Side-chain swaps in a minibinder for an FkbM family methyltransferase

This site mixes exposed strand edges, which need hydrogen-bond partners, with greasy patches and scattered charges. A binder has to satisfy all three with one fold. The target is an FkbM family methyltransferase from Eubacteriales, possibly a single domain of it. Every structure and outcome here is a computational prediction about the interface, and none has been measured.

Target sequence: MCDDGEIVVPVATIDEIVEKENPKVTMIKMDIEGSELEALKGAKKTIQRNKPKLAICIYHKPEDMLEIPLYIKSLVPEYKLYVRHHSNSNVETVLYAVRP

Starting minibinder: EIFLVPEDPDGNYYVARVDGGKLRRVRESFDVDEALREFRDAEEIIVVESVSEYREFVRKYYDGNYRGRDFSVILNFPDNQ

A model of the two together, with the target as the first chain:
């Protein structure tokens, strides 16, 4: 009856999930509480192959505002990158990426 | 939450949430093009021409120089840094 509660279940990467069904992915949106860069690394093949539009929160960790746009640019150098920050909140800084 | 917009076998796009290591079709919508149409409505538009300029912008941002400001940043990194 009692579960052990403290066991962390491994989360499949986006690349692993997409490989099973092999769909063409046209957009990815992420808001995952500071795990965004790690999740993007697990989506490397999907991003390089399909070049989806991206909307990625970059405000959960201080390093994300710099590191996430640079990582994404390294995967798809032709992406146009935009950062949006609304005046009412430090919690709504989003990176957008689209192909030209 | 992580959302994807995959193409199904019939060629239709749908929104899926990543849930428990698999894709669950949902009715939510999100449109990057719509967000970008509103991008220029920011009170301030900042263009950075290099990674070095962006690093400096980020440093100023965390130093509080943009506190309370509504802005958009265009990361204009052409073929060179």
């Amino acid at each position: 009856m009692c579960d052990d509660g403290e066991i962390v279940v491994p989360v499949a990467t986006i690349d692993e999930i997409v490989e099973k069904e092999n769909p063409k992915v046209t957009m990815i949106k992420m808001d995952i509480e500071g795990s965004e860069l790690e999740a993007l690394k697990g989506a490397k093949k999907t991003i390089q192959r399909n070049k989806p539009k991206l909307a990625i929160c970059i405000y959960h960790k201080p390093e994300d505002m710099l590191e996430i746009p640079l990582y994404i640019k390294s995967l798809v150098p032709e992406y146009k990158l935009y950062v949006r920050h609304h005046s009412n909140s430090n919690v709504e800084t989003v990176l957008y990426a689209v192909r030209p | 939450e992580i959302f994807l917009v995959p193409e199904d076998p019939d060629g239709n796009y749908y929104v899926a949430r990543v849930d428990g290591g698999k894709l669950r079709r949902v009715r939510e919508s999100f449109d990057v093009d719509e967000a970008l149409r509103e991008f220029r409505d920011a009170e301030e538009i900042i263009v950075v021409e290099s990674v070095s300029e962006y690093r400096e912008f980020v440093r100023k941002y965390y130093d509080g120089n943009y506190r309370g400001r509504d802005f958009s940043v265009i990361l204009n990194f052409p073929d060179n840094q």

In the starting model, the binder's first strand pairs with target K24 to D31, and its fifth strand with target L81 to H85. Two binder helices cover nearby nonpolar surface. Each candidate makes swaps in the baseline, the best design so far, and is compared with it.

1. Is the F30I and D70L candidate predicted to strengthen or weaken binding? Prediction: weaken it. In a binder loop, I30 touches target M27 and K29 as the phenylalanine did. On the fifth strand, leucine cannot keep D70's salt bridge to target R84, and the hydrogen bond to target S87 goes too. Binder E38 picks up R84, apparently without making up the loss, though either swap could be responsible.

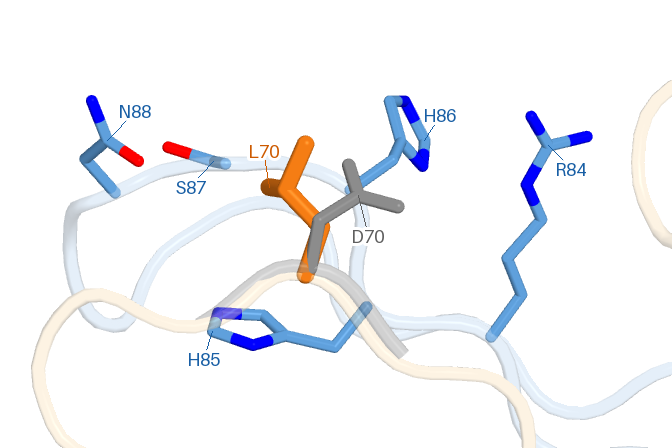
D70L near target R84, H85 and S87, with the old side chain gray, the new one orange and target residues blue. Throughout, dashed lines are the polar contacts of just the one model drawn; only those that persist from model to model count as bonds in the text.

2. Is the modelled effect of E1A with D33A enhancing, neutral or detrimental? Prediction: detrimental. Binder position 1 keeps its backbone bond to target D31. In the first helix, alanine gives up D33's salt bridge and packing with target K53, and neighboring binder V32 and L36 each lose a tyrosine contact. The missing charge pair is the likelier cause.

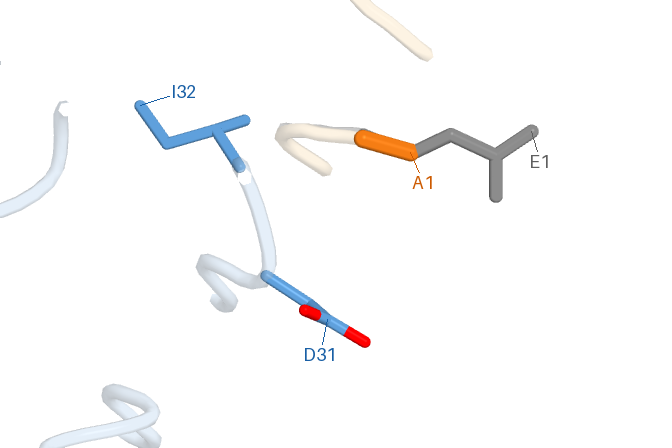
E1A beside target D31 and I32.

3. Do R69N and F71K make a better binder in the model? Prediction: no, it is about the same. Binder loop position 69 only grazes the target with either residue. Lysine at 71 keeps the backbone bonds to target R84 and H85 and still lies against H85, suggesting that an aromatic ring is optional here.

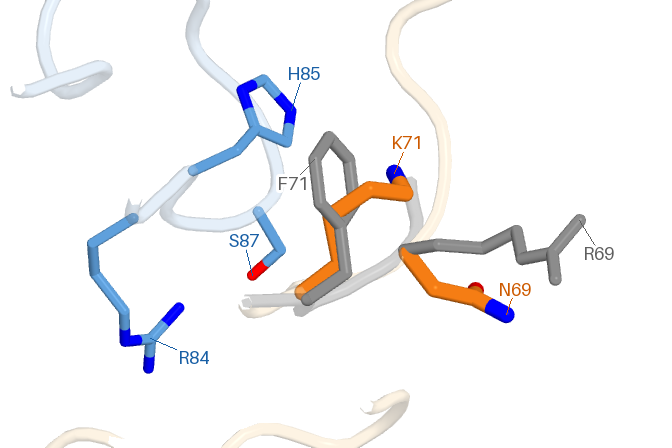
F71K and R69N near target R84, H85 and S87.

4. What are P6R and F71L likely to do to binding? Prediction: little or nothing. On the binder's first strand, arginine keeps the contact with target P23 and adds a hydrogen bond to its backbone. Leucine at 71 retains the backbone bonds but loses side-chain contact with target H85. The effects may cancel, or both may be small.

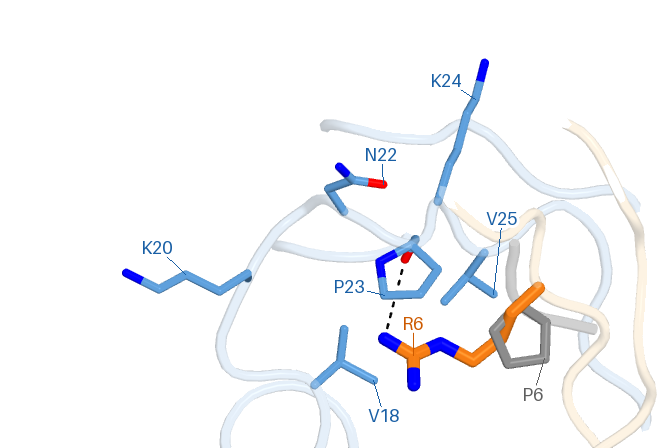
P6R near target N22, P23 and K24.

5. Is F3L expected to strengthen or weaken binding? Prediction: strengthen it. Like the phenylalanine, leucine pairs with the backbone of target K29 and rests against that residue, while binder V18 newly reaches target I17. A flexible aliphatic side chain may suit the lysine's hydrocarbon stem better, but the contacts scarcely explain the gain. F3L joins the baseline.

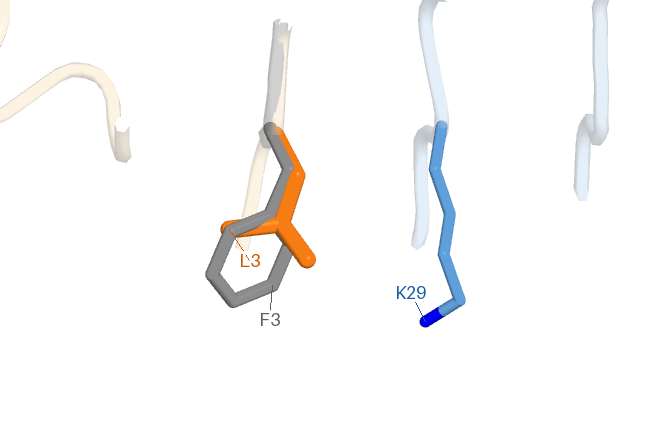
F3L beside target K29.

6. How does V18I affect computed affinity: is it enhancing, neutral or detrimental? Prediction: neutral. On the binder's second strand, the longer side chain touches target I14 as well as I17. Isoleucine suits this greasy helix face chemically, yet the added contact brings no clear benefit.

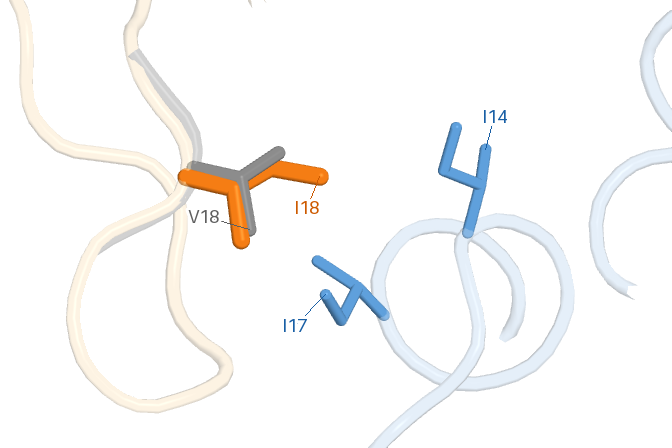
V18I near target I14 and I17.

7. Do I2Y and D70T improve the modelled binder? Prediction: no, they make it far worse. Binder I2 nestled against target M30 and I32, whereas tyrosine finds no stable partner. Threonine at 70 touches target H86 but loses the R84 salt bridge. The binder shifts, breaking first-strand backbone bonds to target K29 and T26. A bulky, polar-tipped ring may not fit at position 2, though the lost charge could also contribute.

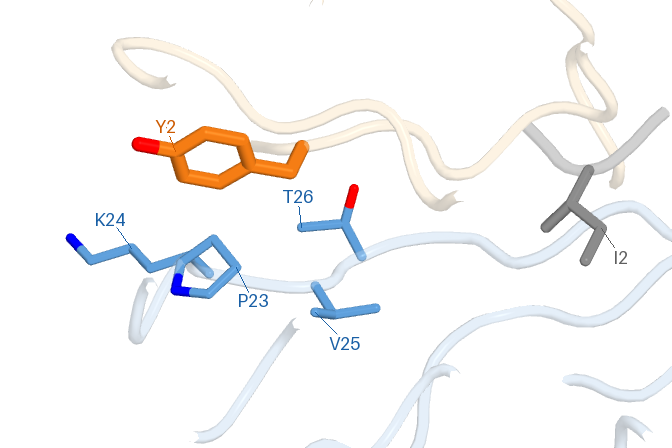
I2Y with target P23, K24, V25 and T26, the earlier binder overlaid on the candidate's pose.

8. What is the likely effect of P6V and F71V on binding? Prediction: they enhance it. Binder V6 still touches target P23, and binder L4 now reaches target V25. V71 keeps its backbone bonds while giving up packing against target H85. Valine favors extended strands, which may help at both edges, but neither swap is tested alone. Both enter the baseline.

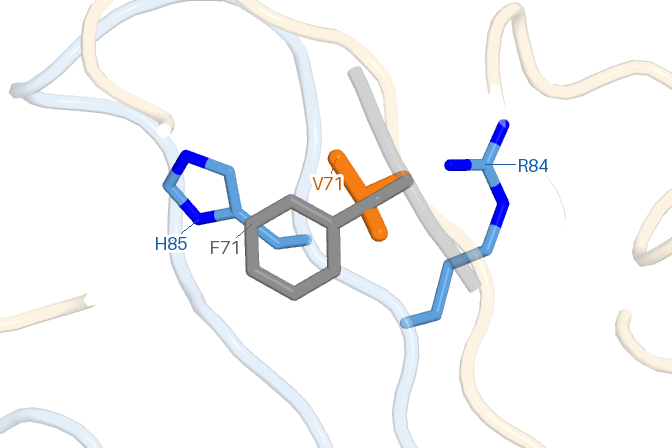
F71V beside target R84 and H85.

9. Are L3V and A42P predicted to strengthen or weaken binding? Prediction: weaken it greatly. The shorter V3 keeps its backbone pairing but loses side-chain contact with target K29. Proline in the binder loop at 42 loses a faint contact with target R84, and binder D70 and V71 lose their bonds to that arginine. Both regions suffer, so the blame cannot be assigned.

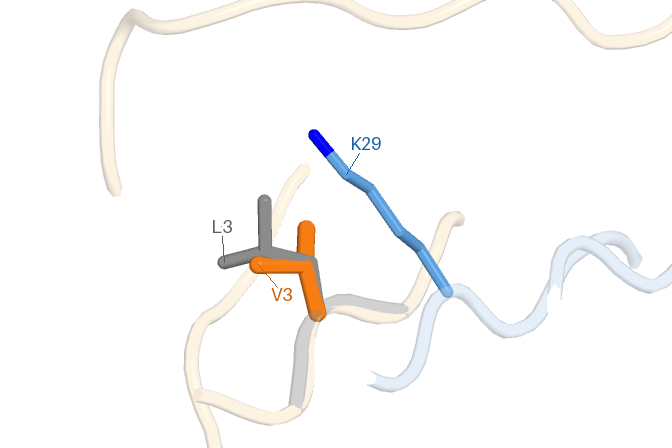
L3V beside target K29.

10. Is the computed effect of F30D with P78Q enhancing, neutral or detrimental? Prediction: detrimental. Binder F30 covered target M27, I28 and K29, but aspartate touches only M27, and the adjoining helix loses contacts too. Glutamine at binder loop position 78 gives up just a marginal contact with target K73. Putting a charge on a largely nonpolar patch is the more plausible cost.

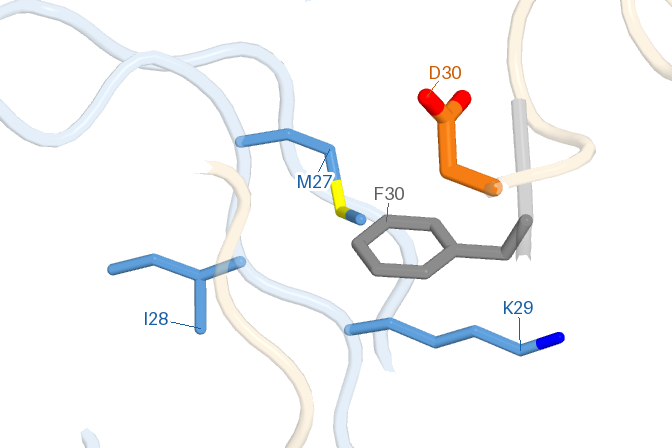
F30D near target M27, I28 and K29.

11. Does E1M make a better binder in the model? Prediction: no, it makes no real difference. Methionine keeps the backbone bond to target D31, as glutamate and alanine did. This end of the binder strand seems to contribute mainly through its backbone.

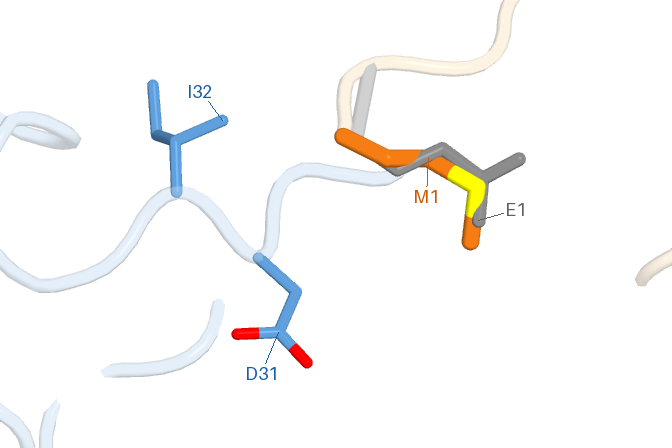
E1M beside target D31 and I32.

12. What are L4Y and F39L likely to do to binding? Prediction: diminish it. Binder L4 sat against target V25 and I28, while tyrosine leaves both for I14, and binder L3 loses its packing with target K29. In the first helix, L39 keeps target Y82 and R84 but no longer reaches V83. Too much bulk at 4, too little at 39, or both could explain it.

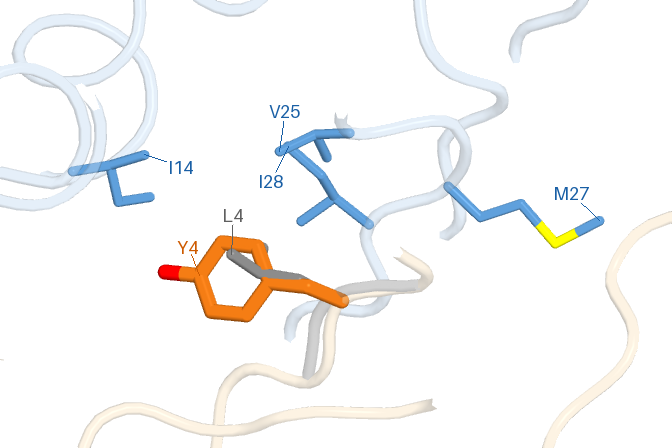
L4Y near target I14, V25 and I28.

13. Is V32I expected to strengthen or weaken binding? Prediction: neither, it stays about the same. In the binder's first helix, isoleucine keeps target M27 and K53 and trades Y96 for L54 and A55. The patch appears to accept either branched hydrophobe.

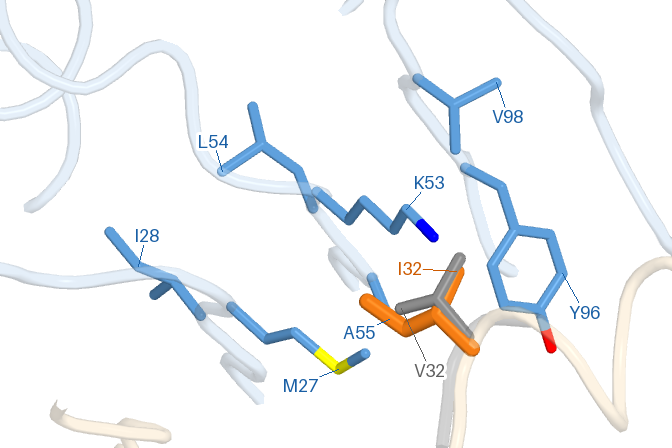
V32I among target M27, K53, L54, A55 and Y96.

14. For modelled affinity, are E38K and A42F enhancing, neutral or detrimental? Prediction: detrimental. Both binder positions lay at the fringe of target R84. K38 stays there, bringing a like charge, and F42 finds no lasting contact. The arginine pairs with binder E43 and loses its bonds to binder D70 and V71, a rearrangement that may be the cost.

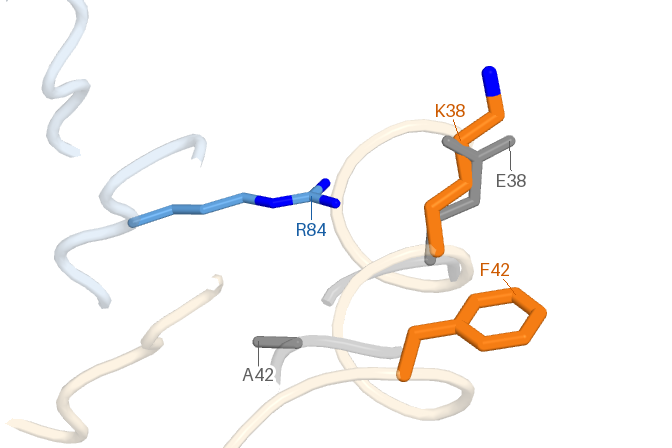
E38K and A42F near target R84.

15. Does K22S improve the binder's predicted grip? Prediction: no, it is essentially unchanged. On the binder's third strand, lysine only brushed target I17, and serine only brushes I17 and E21. There is probably little here to gain or lose by shortening the side chain.

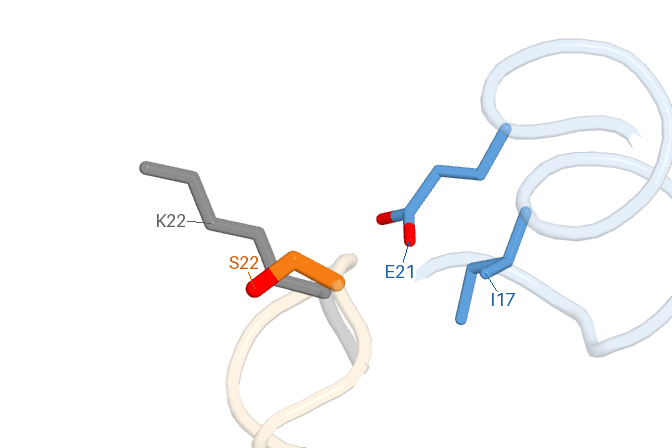
K22S near target I17 and E21.

16. What is the likely effect of E1V and V5F on binding? Prediction: they diminish it. Both binder positions keep their backbone bonds, and F5 touches target M27 as valine did. Nearby, binder F30 leaves target I28 for A55 and Y96, and binder D33 loses packing against target K53. The larger ring may crowd its neighbors, though the contacts do not settle the cause.

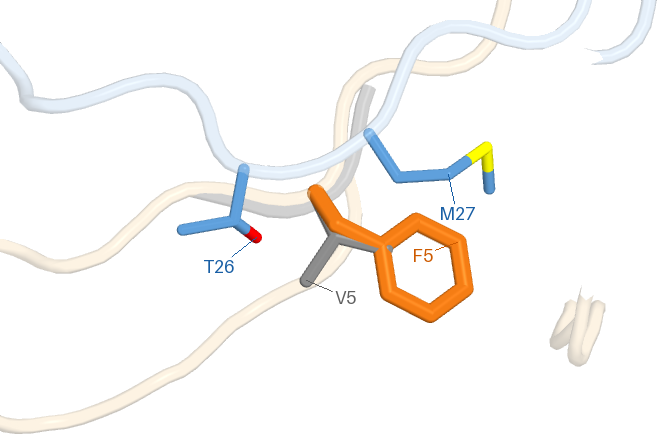
V5F beside target T26 and M27.

17. Are L23F and Y61H predicted to strengthen or weaken binding? Prediction: neither. On the binder's third strand, F23 extends its contact from target I17 to target V18 and P23. In the second helix, H61 still meets target M65 and H85 but loses the tyrosine's hydrogen bond to target T93. Gain and loss may offset each other.

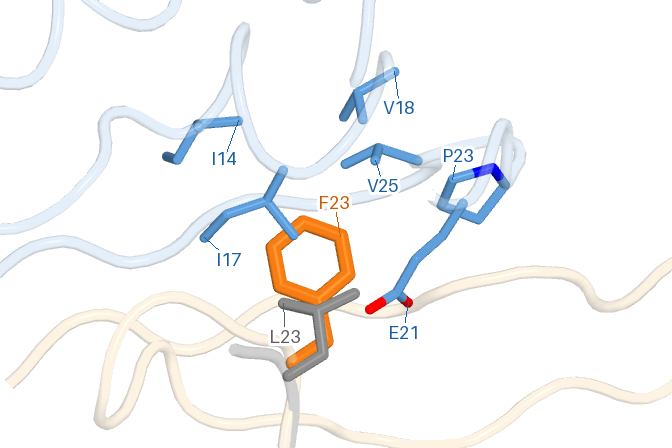
L23F near target I17, V18 and P23.

18. Is the computed effect of E7K with V71L enhancing, neutral or detrimental? Prediction: enhancing. Binder K7 keeps its backbone pairing with target K24 and now also lies against it, presumably through the lysines' hydrocarbon stems. L71 restores packing against target H85, which also gains a hydrogen bond from binder Y61. Leucine at 71 brought no gain alongside P6R, so the credit stays with this pair. Both swaps are kept.

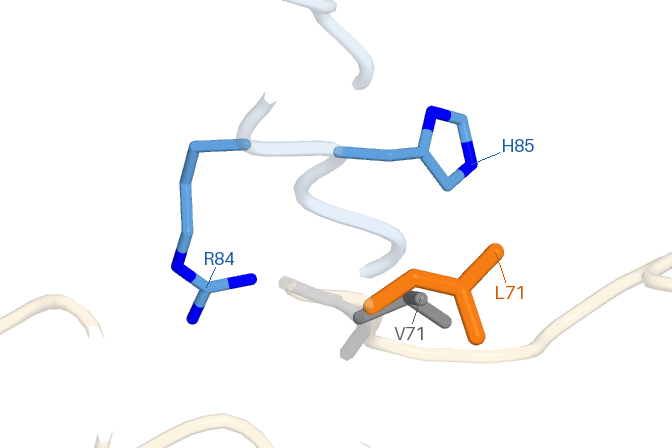
V71L beside target R84 and H85.

The best design overall carries F3L, P6V, E7K and F71L relative to the start. It is predicted to bind far better, with a confidently modelled interface.

Final sequence: EILLVVKDPDGNYYVARVDGGKLRRVRESFDVDEALREFRDAEEIIVVESVSEYREFVRKYYDGNYRGRDLSVILNFPDNQ

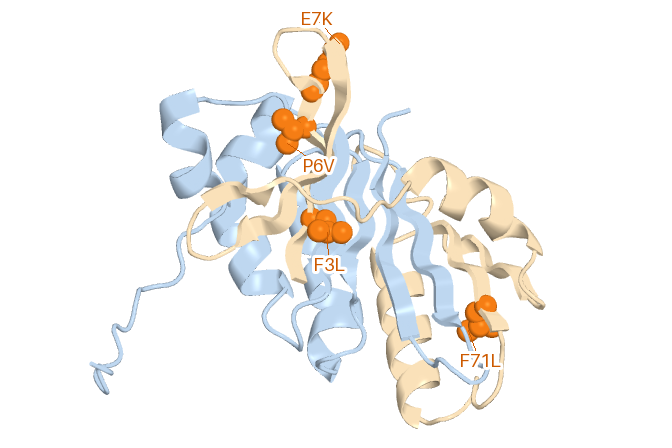
The final complex, with the target pale blue, the binder pale orange and side chains that differ from the start as orange spheres.

The predictions favor a binder that pairs with both target strand edges and lines them with moderately sized aliphatic side chains. On the binder's first strand, that means I2 against target M30 and I32, L3 along target K29, L4 against target V25 and I28, and valines at 5 and 6. Leucine at 3 is the only gain traced to a single swap. The best model also has binder K7 against target K24 and binder L71 against target H85, although position 71 accepts varied side chains.

Between the strands, the models favor keeping binder F30 over target M27 to K29, a branched hydrophobe at 32, and F39 by target Y82. Aspartates at binder 33 and 70 supply partners for target K53 and R84. Binder Y54, Y62 and L75 cover the surface around target M65 and P69, but go untested. Binder positions 1, 18 and 22 offer some latitude.

The changes to avoid, all seen in paired swaps with weaker predicted binding, are aromatic rings at binder 2, 4 or 5, a shorter side chain at 3, an acid at 30, and anything that breaks either aspartate's salt bridge.